# Fitting a nanobody to the helices and strand of an EVE domain

The surface this nanobody covers belongs to an EVE domain-containing protein from Streptomycetaceae. It brings together a helix near the start of the chain, a helical stretch and tail at the far end, and the exposed edge of a strand.

Target sequence: MPTTHLVIISERTALSWVLSAQRMAFPPIRARAAQAINAGDEVLLYSTRGCFGRPERDLGRVFGHATVASSVHTLAEPVVFGERNFTEGCELTIHGLTPFREGVSLRDHVHQLTVFPDPKSWNIRMRRASLPLPEADAALLRNELHPLLKPYAETVEAYRWPR

Starting nanobody: EVQLVESGGGLVQPGGSLRLSCAASRFTFRVFNMYWVRQAPGKGLEWVSEIKGSSGSTKYPDSVKGRFTISRDNAKNTLYLQMNSLRPEDTAVYYCAAFGSEKDSKGRIRVNFYRGQGTLVTVSS

In silico complex, binder last:
Amino acid sequence: MPTTHLVIISERTALSWVLSAQRMAFPPIRARAAQAINAGDEVLLYSTRGCFGRPERDLGRVFGHATVASSVHTLAEPVVFGERNFTEGCELTIHGLTPFREGVSLRDHVHQLTVFPDPKSWNIRMRRASLPLPEADAALLRNELHPLLKPYAETVEAYRWPR
Amino acid sequence: EVQLVESGGGLVQPGGSLRLSCAASRFTFRVFNMYWVRQAPGKGLEWVSEIKGSSGSTKYPDSVKGRFTISRDNAKNTLYLQMNSLRPEDTAVYYCAAFGSEKDSKGRIRVNFYRGQGTLVTVSS
């Protein structure tokens, strides 16, 4: 049975790379082994409040829908974002993105999500590269996200050059 | 250190034309996607044009489509923006920008954004 993963992106350059390359990258294999991501799994892409450098204006948002298109594997060449080195990765098929800043605000739904047993401290569960979701939680977020999705080509440049 | 140096800004009347240039150095220009972005007074950044490194394909938002033309000369590491039929709402600081990746000295794929200091374009009667 495919698992749904909330993939948490906290840095603008990494987000732009994920969208442009249609790939994910992960830190060394010890962290990868804990994530249990398999080909065919569903991905909900999430940008943190600080991802675009404006945490006082922005919200953390579920903004994208994708499928894992390959096994997680060691990259032939590590990928670097600033000081952070990423040695593992996989391919994605990105099905759609919301217009910039129009994605699903995760904070607005934390009381409804069983993956966050204490809604007041939901941020603690978000200190990771990805978060597997119970199916009921995945369905809730997917149903909120789906009507907002636009084709990739219509939306991607605003994520690259945020206002 | 990477450099993107814009030139060609200035004062122009509505309906006029300007050509912006951007000299790039200290990165592999030909593999980077290149952009013009602008910032009007009191506004956020607005993407204005893109030209891809690999294919040379171009893209524009509706606000400038048909009036602005992006081009690049990979032999000279230079990016251009031809701006025609200028309007007062085109008044902004225009930045040359880049996004892409290249191998670093340790053989890793380093992903970067670069942006220049900008050149001011004023469209006023």

Residues are numbered sequentially along each chain, not by an antibody scheme. All the structures and binding effects here come from computation rather than experiment.

At the start, binder F99 and F113, in the CDR3 loop, lie against the target's helices, while binder residues 108 to 111 run alongside its strand. Binder Y35, V37, W47 and A97 gather around target W161. Each variant is made from the baseline, the best design so far, and every substitution is in the binder.

## 1. Y35R/F99I/F113Y

Binder Y35 rests against target R160 and W161, F99 against S16, W17 and R160, and F113 against R12, T13, S16, R160 and W161. With all three replaced, predicted binding is far weaker, and the starting design remains the baseline.

The variant cannot be placed reliably on the target. Disturbing the aromatic rings around target R160 is a plausible cause, but no single substitution can be blamed.

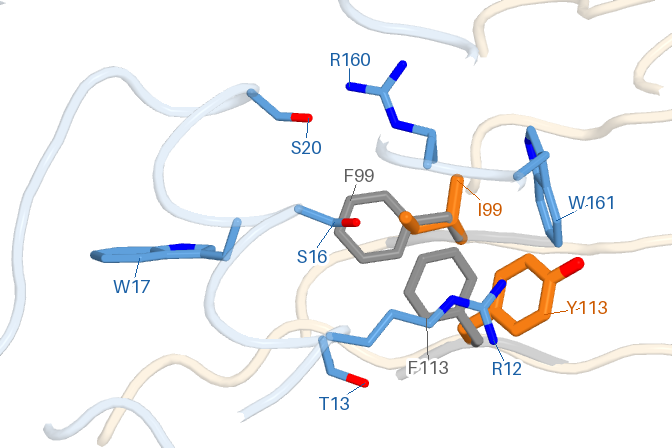
F99I and F113Y overlaid near target S16, W17, R160 and W161, with old side chains in gray, new ones in orange and target residues in blue. In every panel, a dashed line is a polar contact in that particular model; the text counts only contacts that most of the models share.

## 2. N112A

Binder N112 only grazes target T13. Shortening it to alanine leaves computed binding about the same, and the substitution is not kept.

A112 brushes T13 just as lightly, which suggests that the asparagine's amide contributes little here.

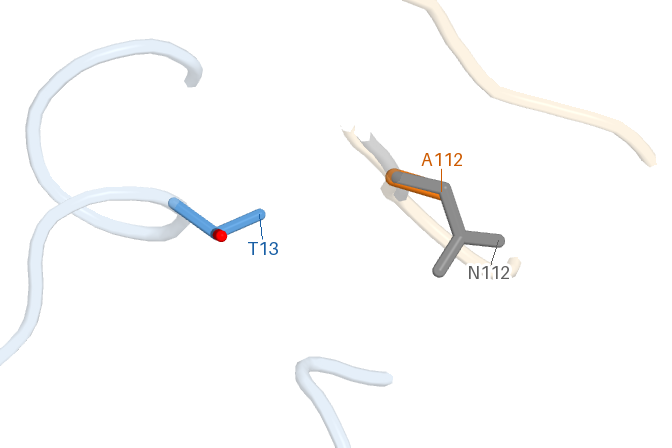
N112A beside target T13.

## 3. F99Y

This substitution adds a hydroxyl to the binder ring that lies against target S16, W17 and R160. It is predicted to destabilize the complex severely, so F99 stays.

No dependable binding geometry emerges. The site may lack room for the extra oxygen, or may bury it without a suitable hydrogen-bond partner.

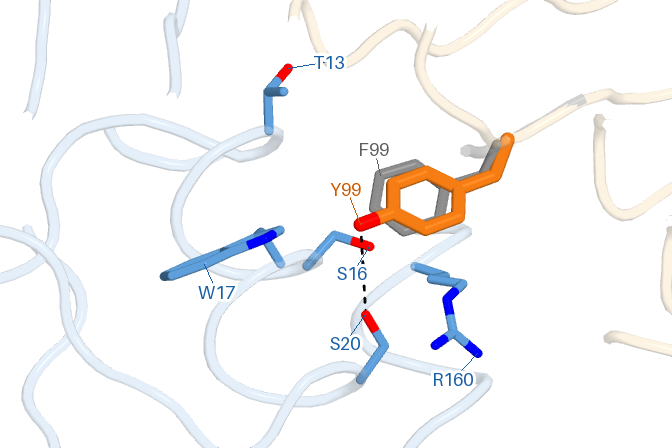
F99Y among target S16, W17, S20 and R160.

## 4. Y35F/E50M/F113Y

Binder Y35 and F113 both touch target R160 and W161, and F113 also reaches the helix bearing T13. Binder E50 forms a salt bridge with R160 while sitting near the like charge of target E157. The variant is inferior by the score and is set aside.

The nanobody docks differently, with F35 against target Y152 and A153, M50 against Y152, and Y113 against E157 and R160. Methionine cannot keep the salt bridge, which may help explain the move, though the three effects cannot be separated.

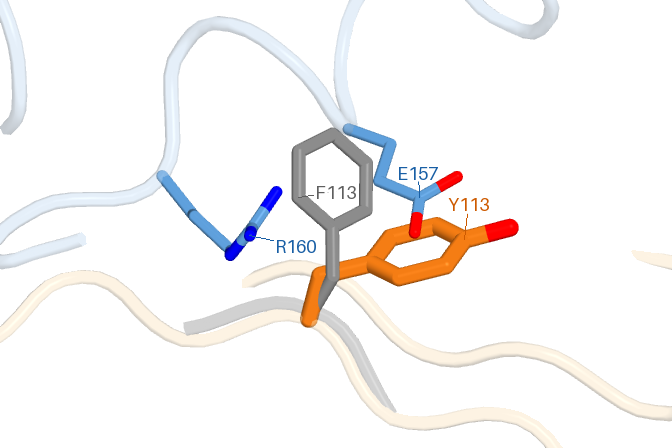
F113Y in an overlay with target E157 and R160.

## 5. Y35F/I109R/R110Y

Binder Y35 contacts target R160 and W161. I109 leans on target E77 and V79 and makes backbone hydrogen bonds with P78 and V80, while R110 touches V80 and hydrogen-bonds to the backbone of G82. Computed binding goes down sharply, and the baseline holds.

The variant's position is too uncertain to read contacts from. Changing two neighbors along the strand might upset its pairing, but Y35F could also contribute.

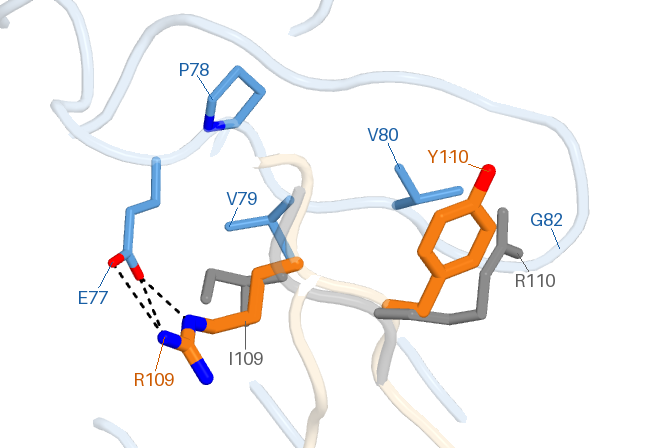
I109R and R110Y alongside target E77, P78, V79, V80 and G82.

## 6. R108K

Binder R108 lies across target P78 and V80, and lysine carries the same positive charge. The modelled interface deteriorates greatly, so arginine is retained.

There is no trustworthy bound arrangement to inspect. Arginine's flat guanidinium group may cover this patch in a way lysine cannot, although the original contacts hardly explain so large an effect.

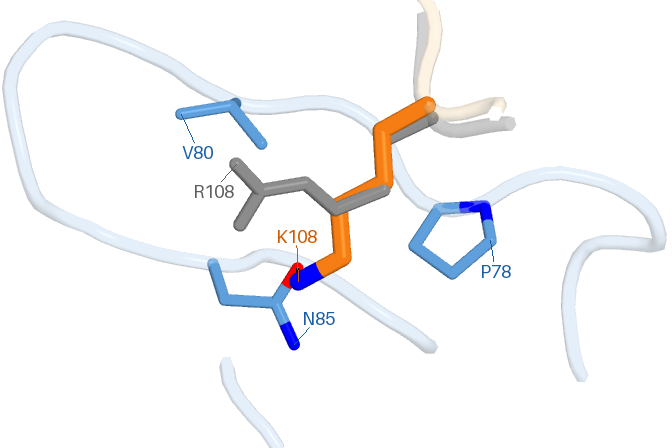
R108K near target P78, V80 and N85.

## 7. E50Y/I109H/N112L

In the baseline, binder E50 pairs with target R160, I109 sits against E77 and V79, and N112 skims T13. Together the substitutions make predicted binding much weaker, and none is carried forward.

The nanobody finds no convincing placement. Trading a salt bridge for a bulky neutral ring is one possible cost, but either CDR3 substitution could matter too.

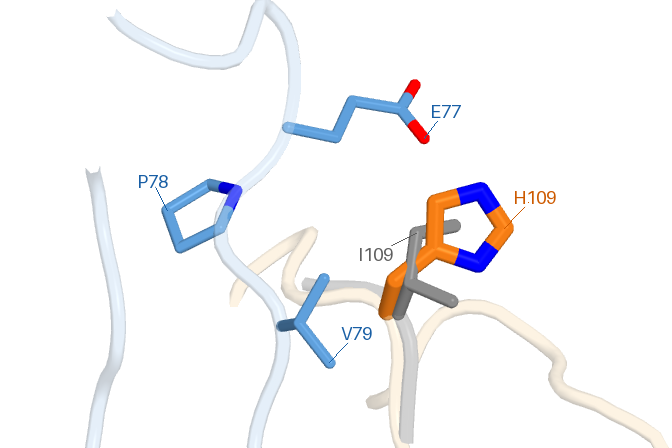
I109H next to target E77, P78 and V79.

## 8. F99L/K103R/N112S

Binder F99 contacts target S16, W17 and R160, K103 forms a salt bridge with E77, and N112 lightly meets T13. By the score this variant is far inferior, leaving the baseline unchanged.

Its contacts cannot be assigned with confidence. Given the sensitivity seen with F99Y, the loss of the flat ring is a reasonable suspect, though this variant does not isolate it.

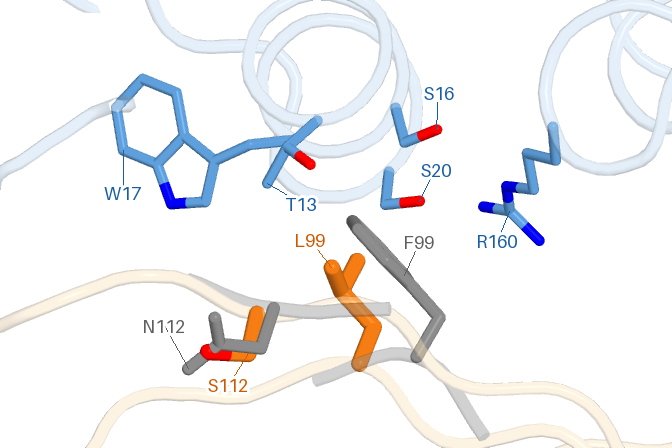
F99L and N112S with target T13, S16, W17 and R160.

## 9. G107H

Binder G107 sits at the rim of the interface, in glancing contact with target E77. Histidine here is predicted to stabilize the complex, and the variant becomes the baseline.

H107 only brushes target E77 and P78, and elsewhere binder K59 stops resting against target E157. These contacts do not explain the gain. An effect on the loop's shape is possible, since histidine restricts the backbone more than glycine does.

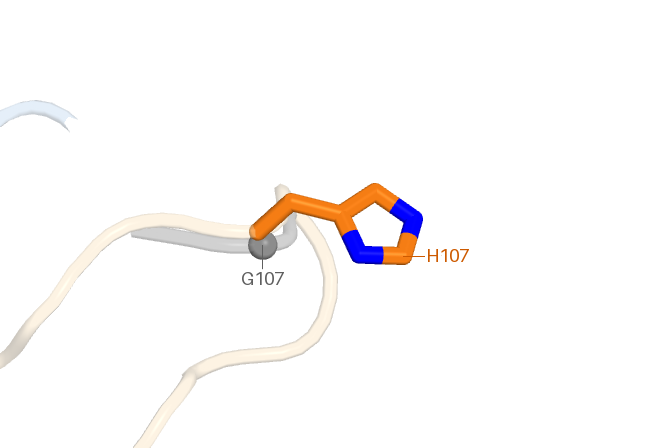
G107H in the binder, with no target residue near enough to be drawn.

## 10. N33G/H107G/N112S

Binder N33, in CDR1, has no consistent contact with the target. H107, which returns to glycine, grazes target E77 and P78, and N112 grazes T13. Computed binding goes up, giving a new baseline that differs from the start only by N33G/N112S.

G33 still makes no lasting contact, G107 and S112 just reach E77 and T13 respectively, and binder R110 loses its packing against target V80. The benefit may be indirect, perhaps from smaller side chains letting the loops settle, and no one substitution can take the credit. Histidine at 107 is evidently dispensable in this setting.

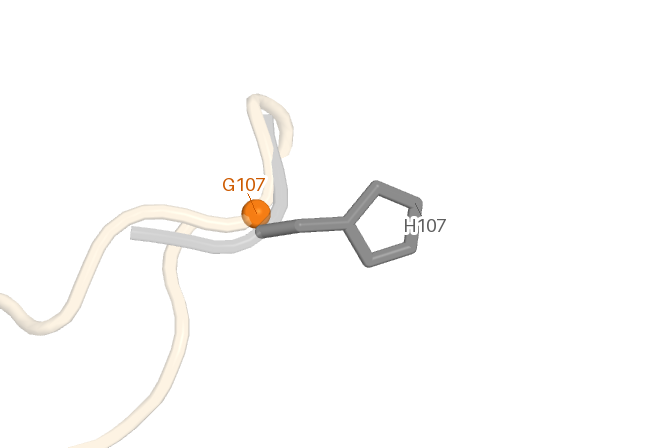
H107G in the binder, with no target residue within drawing range.

## 11. F99N

A small polar amide replaces the binder ring that meets target S16, W17 and R160. Predicted binding is far weaker, and the baseline keeps F99.

No reliable complex is obtained. Asparagine probably cannot supply the broad nonpolar face that suits a tryptophan and the long side chain of an arginine. Together with F99Y, this suggests that both shape and lack of polarity matter.

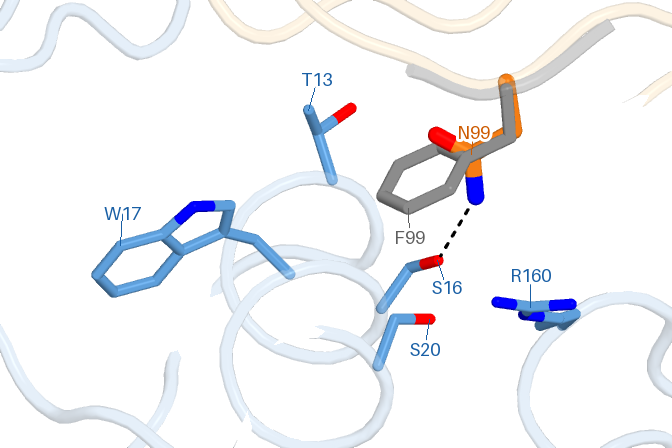
F99N facing target S16, W17, S20 and R160.

## 12. I109A

Binder I109 touches target E77 and V79, while its backbone hydrogen-bonds to P78 and V80. When it is trimmed to alanine, the modelled interface improves, and I109A joins N33G/N112S in the baseline.

A109 gives up the V79 contact but keeps the E77 contact and the backbone hydrogen bonds. The main chain therefore seems to do the important work, and a small side chain may let the strands pair more comfortably.

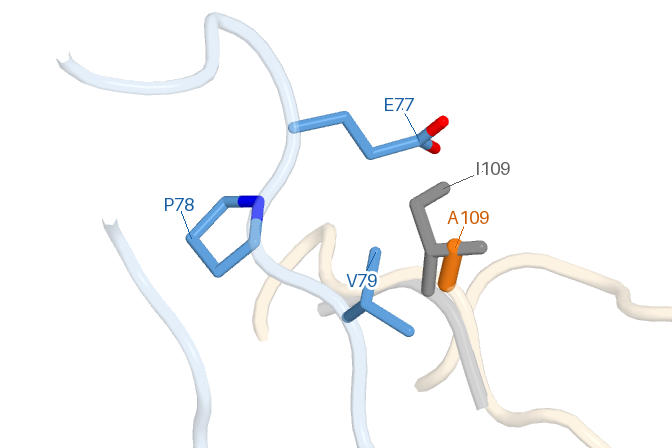
I109A beside target E77, P78 and V79.

## 13. F99L/V111E/S112D

Binder F99 and V111 share target W17. V111 also contacts T13 and F81 and pairs its backbone with V80, while S112 skims T13. This combination is predicted to destabilize the complex greatly and is dropped.

The bound position is unresolved. Glutamate at 111 would put a charge against aromatic side chains, probably at the cost of shedding water, but the lost ring and the added aspartate may share the blame.

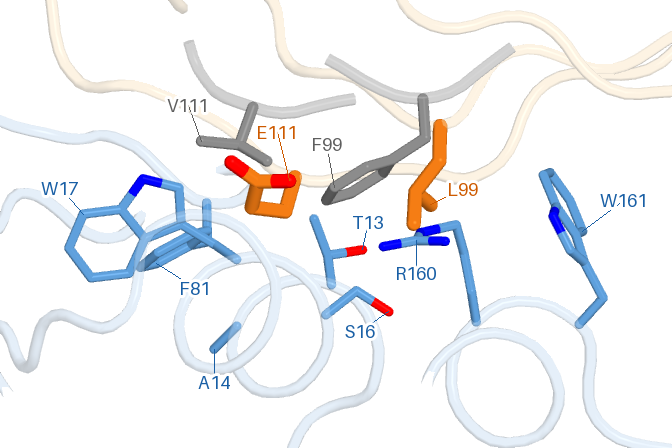
F99L and V111E overlaid near target T13, W17, F81 and R160.

## 14. A97Y/F99Y/K103N

Binder A97 sits against target W161 and F99 against S16, W17 and R160, while K103 now makes only slight contact with E77. Computed binding goes down steeply, so the baseline stands.

The prediction settles on no credible arrangement. Tyrosine at 97 could crowd target W161, but F99Y alone is very damaging in variant 3 and may be enough here.

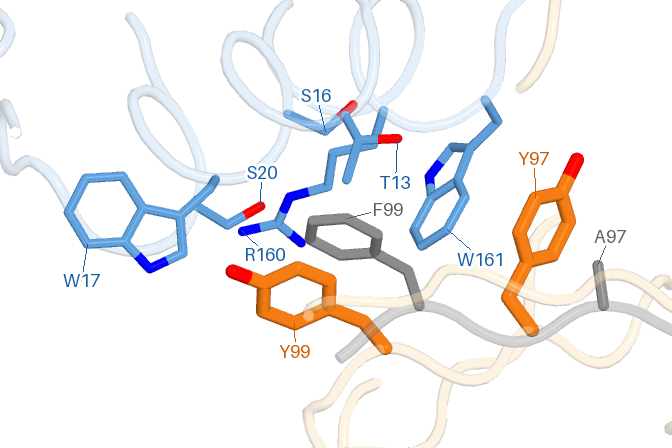
A97Y and F99Y with target S16, W17, R160 and W161.

## 15. F99Y

Tyrosine again replaces the binder ring that contacts target S16, W17 and R160, this time on the N33G/I109A/N112S baseline. The modelled interface deteriorates severely, and the substitution is rejected.

The nanobody shifts, and Y99 now touches target S20 and hydrogen-bonds to its backbone. Binder K59 loses its contacts with target A153 and E157, and binder E50 moves away from the like charge of E157. Accommodating the hydroxyl seems to cost more than a new hydrogen bond and reduced repulsion can repay.

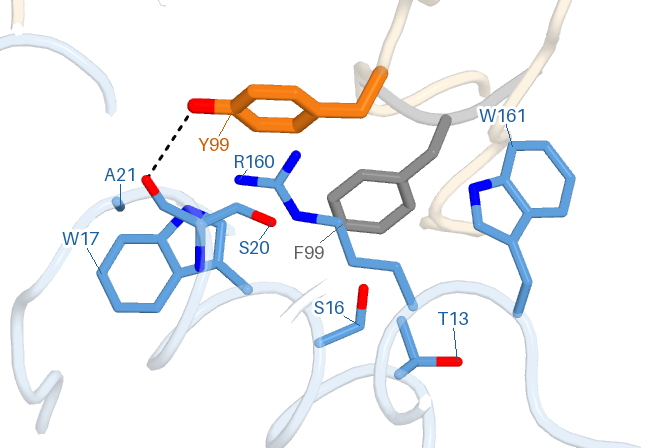
F99Y near target S16, W17, S20, A21 and R160.

## The resulting design

The best design is variant 12, carrying N33G/I109A/N112S: EVQLVESGGGLVQPGGSLRLSCAASRFTFRVFGMYWVRQAPGKGLEWVSEIKGSSGSTKYPDSVKGRFTISRDNAKNTLYLQMNSLRPEDTAVYYCAAFGSEKDSKGRARVSFYRGQGTLVTVSS

Its predicted binding is far stronger than that of the starting nanobody, and its interface is modelled with confidence.

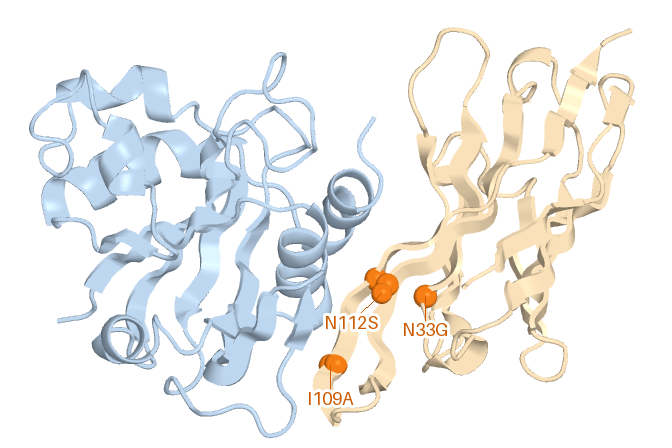
The whole final complex, with the target in pale blue, the binder in pale orange and the side chains that differ from the start as orange spheres.

## What this target wants

At the helices, the predictions favor phenylalanine at binder position 99, against target S16, W17 and R160. Tyrosine and asparagine each sharply weaken predicted binding, and the combinations containing leucine or isoleucine there also fare poorly.

Around target R160 and W161, the favored design keeps aromatic Y35, W47 and F113, compact V37 and A97, and an acidic E50 to pair with R160. Binder K59 adds a salt bridge to target E157. These preferences are less certain, because none of the positions is varied alone.

Along the strand, the predictions favor backbone pairing through binder positions 109 and 111, with a small alanine at 109 and a nonpolar valine at 111 facing target W17 and F81. Arginine is strongly preferred to lysine at 108, and binder R110 reaches the backbone of target G82. At the margins, binder G33 and S112 are favored together, though their separate contributions are unknown.

The predictions argue against replacing F99 or R108, and more tentatively against placing charge at 111 or bulk at 97, or changing several of target R160's partners at once.